# Shaping a minibinder for a Mammaliicoccus protein

The starting design is a 64-residue minibinder with two helices resting against a hydrophobic patch and an acidic connecting loop reaching toward basic side chains. Its target is the dephospho-CoA kinase/protein folding accessory domain-containing protein from Mammaliicoccus.

Target: MKITIESHRSDWANTYAKEANKISQIFGKELVDIYHIGSTSIPGIMAKPIIDILPVVKDINKVDQYNSYFENIDYEVLGEFGIENRRYFTKSDKVTNERLFHVHTFDIHNKTDINRHLAFKAYLIKHPDIAKEYSNLKETLFAKFNGDKESYINGKDSFIKQTEAKALVWYKENETR

Starting binder: MTDKELLEAMYEYLDEFFDRYYGPGMEDDDDPEYQEAKRIYLKYMKLYQKVYGPGKQPKFPRYQ

Backbone model:
């Protein structure tokens, strides 16, 4: 059964918080910050019910020591999975094979990857008209291209890349230092 | 086929996959091709670390 996009759910913040607490306990003193990111962190937009979490750690190379703890709470350990200096973990419901969490781990020195995610979120929260545009686009692409992977991916990718570029410029302009 | 030859073949597949799916927000858990790439990546990472050492991360640079 396909994972479908949904209206924003108020319980996604609680689902994030519970899982973020488990991840915080895994990393202990290695953790610097942890964020709810991605579409489920932006009120008022359509999203698949998969929670994106961004832990910020002191040293990315130490994250691998925690792999067995992530596996013990049903995460797949994917290493960098194509993004240099990331540690990527995914968790799905093994009974239904649904994807529940994506964990994107970076260290405090990887400002580029951290800001790319945080700027996108902050920009869409601050600009509800753009957030609504993104939400409407996702609904249109999902309804029009159900099962057409390339059309859905290409349409979504174009918007995200253009919006990330604007978000990063805006985010840098709003930095206090 | 040697371990290094198998790594090269898997790298070529994964490199092309990441070229199509690179960047945030491009994860698609519904897509069987995405799920197969994750399965292949897990096997690739284990073989990579067998050949090059534990804790080594395979790299897929996205530069021209």
């Amino acid at each position: 059964m396909k994972i479908t996009i949904e209206s924003h759910r108020s319980d996604w913040a609680n689902t994030y918080a519970k899982e973020a607490n488990k991840i915080s306990q895994i990393f202990g003193k290695e953790l610097v910050d942890i964020y709810h990111i991605g579409s489920t962190s932006i009120p008022g937009i359509m999203a698949k019910p998969i929670i994106d979490i961004l832990p910020v750690v002191k040293d990315i190379n130490k994250v691998d020591q925690y792999n067995s703890y992530f596996e013990n709470i049903d995460y797949e350990v994917l290493g960098e999975f194509g993004i240099e200096n990331r540690r990527y973990f995914t968790k799905s419901d093994k009974v239904t094979n649904e994807r529940l969490f994506h964990v994107h781990t970076f260290d405090i020195h990887n400002k580029t990857d951290i800001n790319r995610h945080l700027a996108f979120k902050a920009y869409l929260i601050k600009h509800p008209d753009i957030a609504k545009e993104y939400s409407n686009l996702k609904e249109t692409l999902f309804a029009k291209f159900n099962g057409d992977k390339e059309s859905y991916i290409n349409g979504k990718d174009s918007f995200i890349k253009q919006t990330e570029a604007k978000a990063l410029v805006w985010y840098k302009e709003n930095e206090t230092r | 086929m040697t371990d290094k030859e198998l790594l090269e073949a898997m790298y070529e597949y994964l490199d092309e996959f990441f070229d199509r799916y690179y960047g945030p927000g491009m994860e698609d858990d519904d897509d069987p091709e995405y799920q197969e790439a994750k399965r292949i990546y897990l096997k690739y990472m284990k073989l990579y670390q067998k050949v090059y050492g534990p804790g080594k991360q395979p790299k897929f640079p996205r530069y021209q």

All structures and outcomes here come from computation, not measurement. Each mutant makes its swaps in the best binder so far, the incumbent.

## The second helix and connecting loop

Binder P24 touches target R116, L42 touches target L78, and K38 pairs with target E76 near the like-charged R99. What affinity change is expected from P24I/K38Y/L42K?

An increase, making this the incumbent. I24 nestles against target R116, H117, F120, I160 and E164. Y38 hydrogen-bonds to target E76 and T90, while K42 takes over the salt bridge. Fuller packing and a better-placed charge may both contribute.

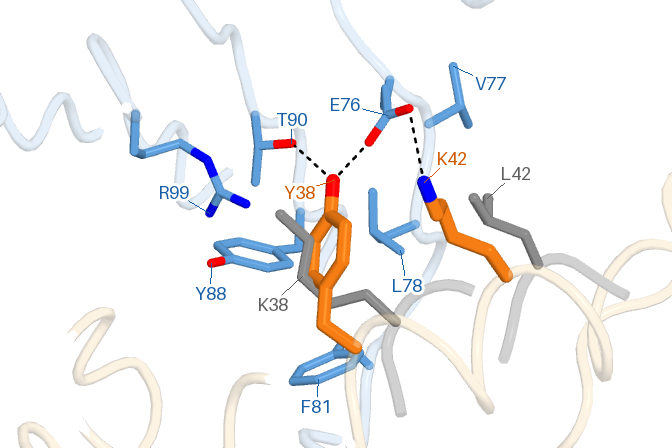
K38Y and L42K near target E76, T90 and R99, with old side chains gray, new ones orange and target residues blue. Each close-up shows one of several predicted models, with close polar atoms joined by dashes; the text counts only contacts that most of the models share.

Binder F18, D29, P32 and K59 meet target F81, R99, K149 and E80, respectively. Is it correct to say that F18Q/D29G/P32Y/K59Y outperforms the incumbent?

No, it is predicted to fall far short. No reliable pose emerges, so lost aromatic packing and salt bridges are only suspects.

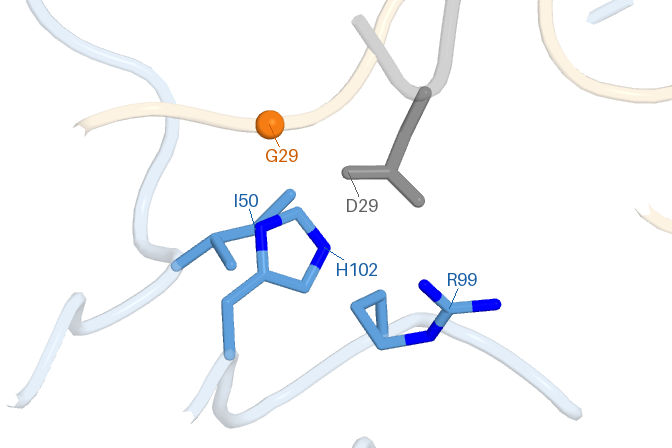
D29G laid onto the earlier pose, near target I50, R99 and H102.

Binder Y21 rests on target I153 and Y22 on target I83, while K43 has no lasting partner. Tighter or looser binding after Y21W/Y22S/K43E?

Neither, really, in the prediction, so the incumbent stays. W21 keeps the same partner and S22 only grazes its own, suggesting that the second tyrosine is dispensable.

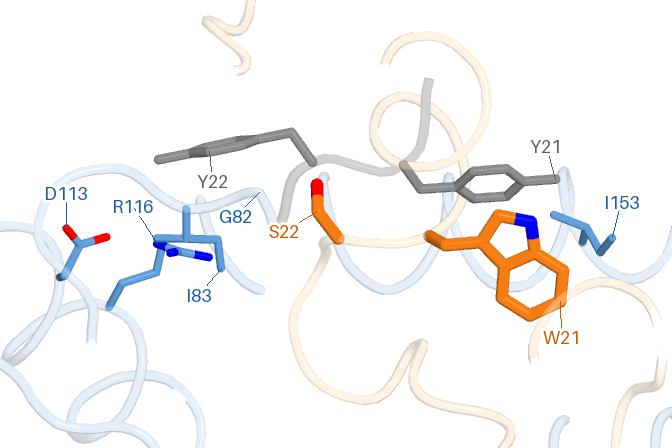
Y21W and Y22S near target I83 and I153.

Binder G25 brushes target I160, D29 bonds with target R99 and H102, and Y38 with target E76 and T90. Does G25N/D29L/Y38Q make the binder stick better?

No, predicted binding is far worse. The pose shifts, L29 lies against target Y88, and binder I24 loses much of its packing. Removing the polar anchors may let the loop slip.

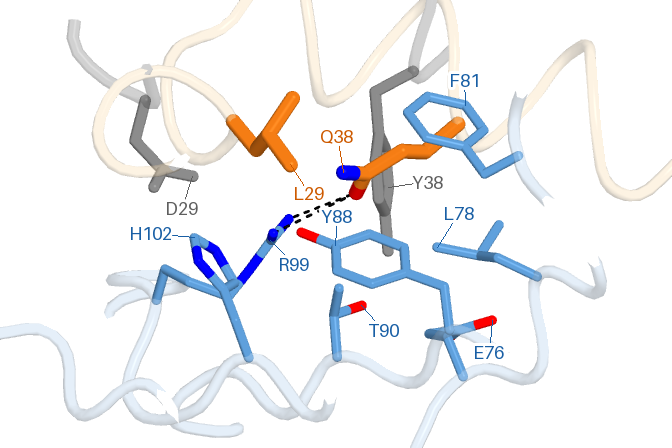
Y38Q and D29L near target E76, Y88 and R99.

Binder I24 sits against target H117 and F120, D29 pairs with target R99, and P58 skims target E80. How should affinity change with I24Q/D29V/P58N?

A large decrease is expected. Q24 hydrogen-bonds to target D157 instead, and V29 still touches R99 but cannot pair with its charge. Either loss could be responsible.

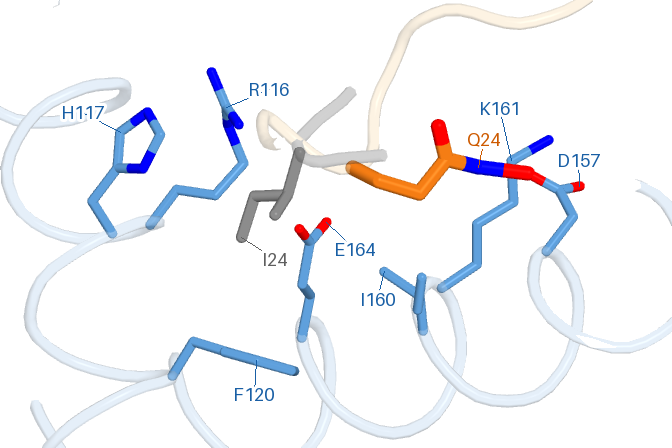
I24Q near target H117, F120 and D157.

Binder E27, K42 and K59 form salt bridges with target R86, E76 and E80, and G25 grazes target I160. Does G25W/E27F/K42Y/K59Y outperform the incumbent?

No, it underperforms badly in the model. In a shifted pose, W25 meets target I83 and R86, and F27 takes the site binder I24 held. Aromatic bulk apparently cannot repay that displacement and the lost charge pairs.

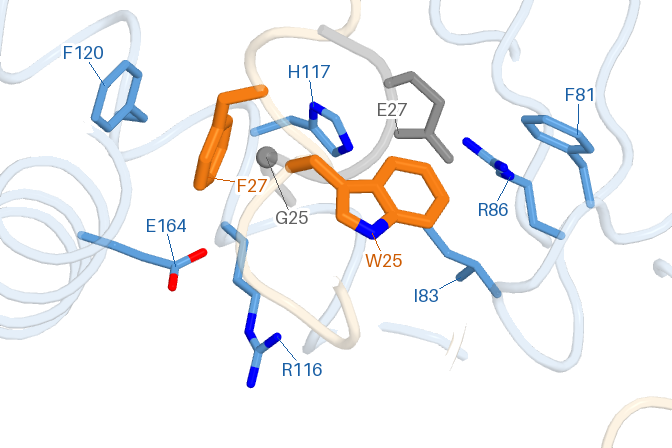
E27F and G25W near target R86, H117 and F120, with the old binder laid onto the new pose.

## The helices around target L78 and F81

Binder M45 leans on target L78, while R20 and A37 scarcely reach target K161 and F81. Is binding tighter or looser after R20K/A37G/M45L?

Tighter, by prediction, and this mutant becomes the incumbent. K20 forms a salt bridge with target E150, L45 keeps the hydrophobic contact, and G37 has no steady partner. The new charge pair plausibly helps, though no swap is tested alone.

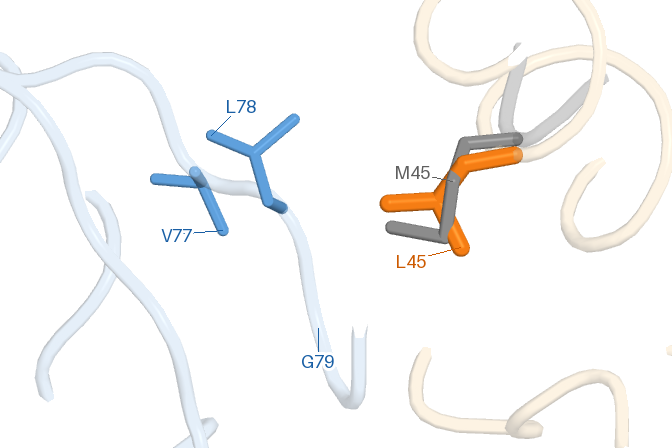
M45L beside target V77, L78 and G79.

Binder F18 covers target F81 and G82, while M26, D31 and L45 meet target D157, K149 and L78. Does F18A/M26F/D31N/L45V improve the grip?

No, computed binding is much worse. Without a trustworthy pose, contacts cannot explain it, though smaller hydrophobic side chains and a lost charge are candidates.

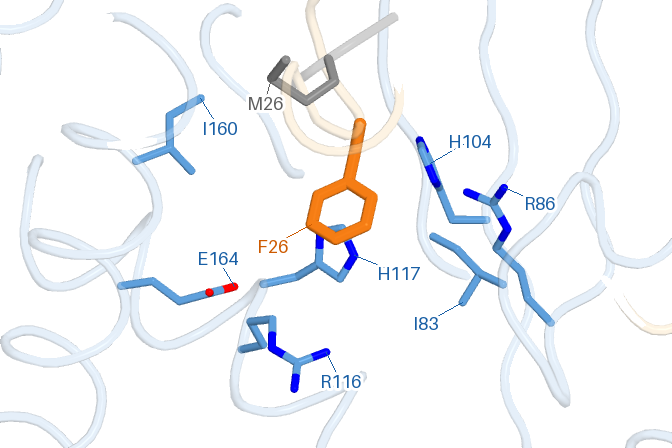
M26F laid onto the earlier pose, near target I83, H117 and I160.

Binder F18, Y34 and Y41 surround target F81, and I24 touches target R116 and H117. What is the expected affinity change for F18I/I24Q/Y34V/Y41I?

A steep decrease, with no dependable pose. Dismantling the aromatic cluster probably hurts, but so might making position 24 polar.

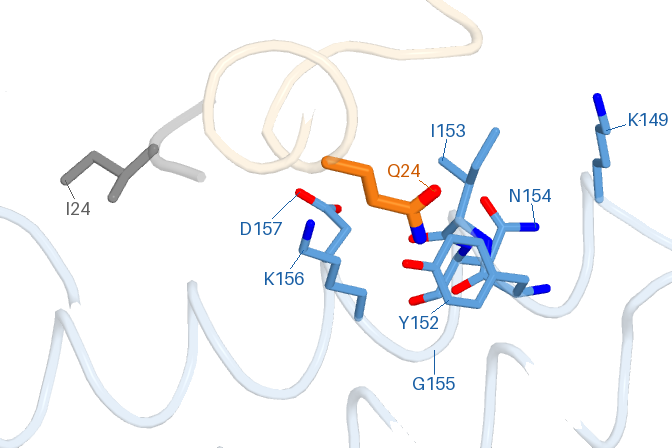
I24Q laid onto the earlier pose, with target I153, K156 and D157.

## The first helix, loop and tail

Binder Y21 contacts target I153, Y22 and G55 graze target I83 and D64, and K43 lacks a steady partner. Is it fair to say that Y21W/Y22S/K43E/G55N beats the incumbent?

Yes, it is predicted to bind better, and it takes over. W21 spans target K149 and I153, and N55 settles against D64. The other three swaps were neutral together earlier, which points to G55N, although the background has also changed.

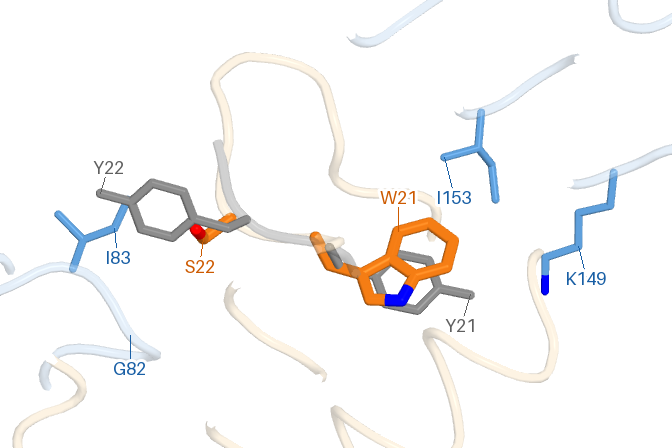
Y21W and Y22S near target I83, K149 and I153.

Binder F18 lies on target F81 and G82, D29 bonds with target R99 and H102, and N55 touches target D64. Tighter or looser after F18Y/D29L/N55D?

Far looser, the model says. Y18 adds a hydrogen bond to the target backbone, but L29 forfeits the polar bonds and D55 leaves D64, perhaps through charge repulsion.

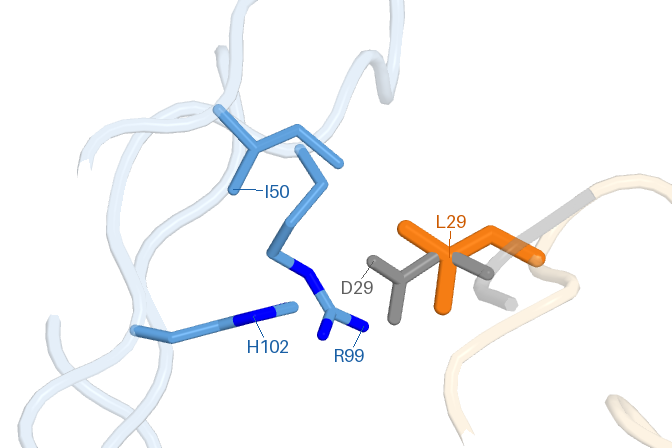
D29L near target I50, R99 and H102.

Binder M26 lies along target K156, D157 and I160, Y38 hydrogen-bonds to target E76 and T90, and Y11 makes no stable contact. Does Y11K/M26Y/Y38F help the binder stick?

No, predicted binding worsens. F38 keeps some packing but lacks the bonding hydroxyl, and Y26 moves to target H104 and H117 as the loop's contacts rearrange. Both changes may carry a cost.

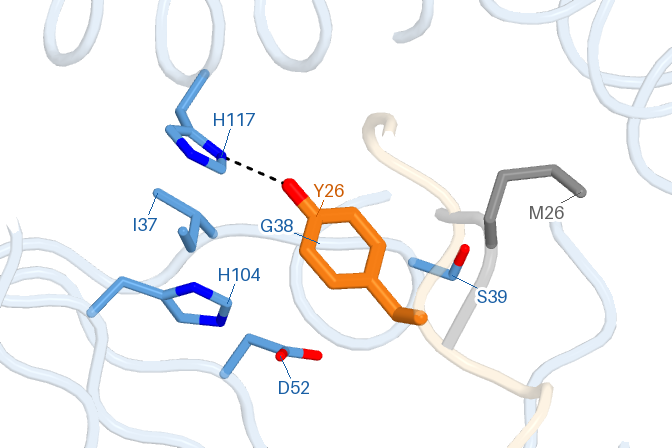
M26Y near target D52, H104 and H117, with the old binder laid onto the new pose.

Binder W21 covers target K149 and I153, S22 brushes target I83, and Y41 hydrogen-bonds to the backbone of target L78 and F81. What should W21E/S22W/Y41L do to affinity?

A large drop is predicted. The pose shifts, E21 loses contact, and L41 retains only packing against F81. A new hydrogen bond from W22 to target G82 seems insufficient compensation.

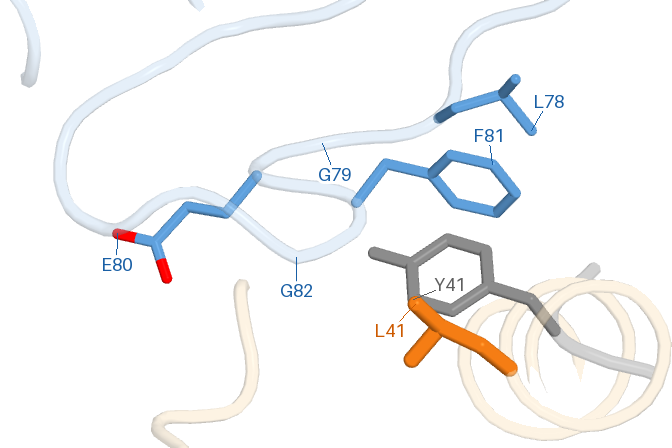
Y41L beside target L78 and F81.

Binder E27 touches target H102, D31 pairs with target K149, and Q64 has no regular partner. Would E27L/D31E/Q64I outperform the incumbent?

No, it is predicted to underperform. E31 preserves the salt bridge, but L27 hardly reaches the target and binder K20 loses target E150. Leucine may suit these polar surroundings poorly.

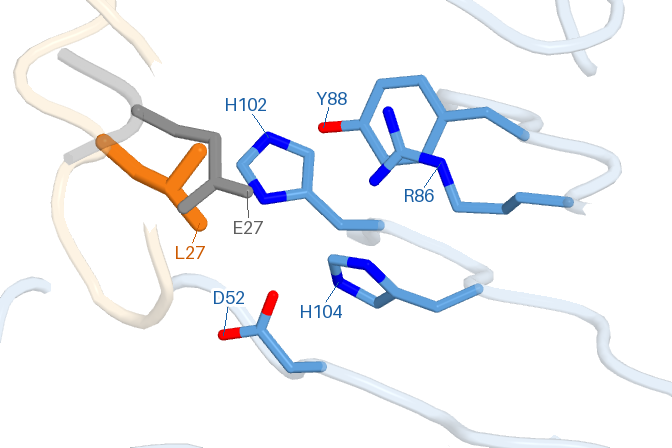
E27L near target R86, Y88 and H102.

Binder I24, L45, N55 and Q57 rest against target F120, L78, D64 and R87, respectively. Tighter or looser with I24V/L45S/N55H/Q57R?

Much looser, as computed. V24 loses target R116 and F120, while S45 and H55 disengage. R57 pairs with target D64 but sits near the positive R87. Reduced packing and repulsion probably outweigh that pairing.

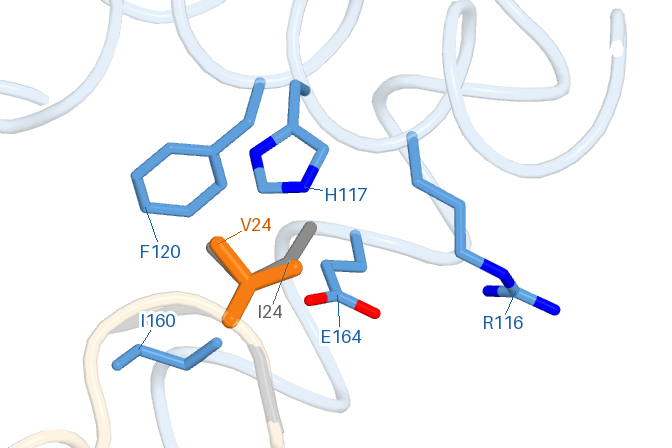
I24V near target H117, F120 and E164.

## The whole interface

The best design carries P24I/K38Y/L42K, R20K/A37G/M45L and Y21W/Y22S/K43E/G55N. It is predicted to bind far better than the start, with a confidently modelled interface.

Final binder: MTDKELLEAMYEYLDEFFDKWSGIGMEDDDDPEYQEGYRIYKEYLKLYQKVYGPNKQPKFPRYQ

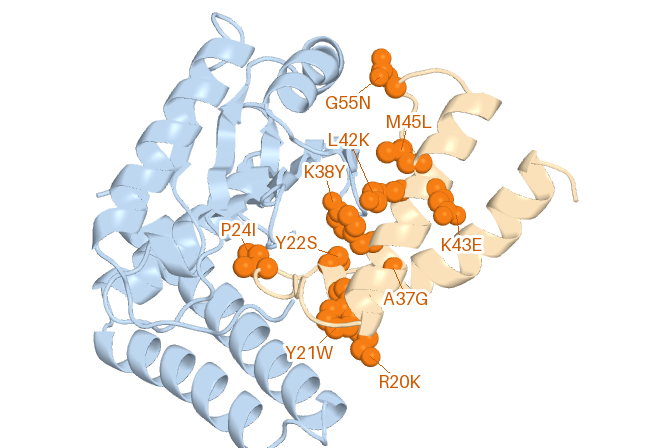
The final complex, with the target pale blue, the binder pale orange and side chains that differ from the start as orange spheres.

The predictions favor aromatic binder residues at 18, 34, 38 and 41 around target L78 and F81, with tyrosine hydroxyls at 38 and 41 and a hydrophobic neighbor at 45. They also favor isoleucine at 24 against target H117 and F120, and an aromatic at 21 against target I153.

Around this packing, they favor complementary charges: binder D29 with target R99 in a generally acidic loop, K20 with target E150, and K42 with target E76. A neutral asparagine at 55 appears to suit target D64.

Since swaps come in groups, individual roles remain inferences. Still, the predictions argue against removing binder D29, making I24 smaller or polar, stripping the aromatic cluster, crowding the loop with rings, or placing like charges together.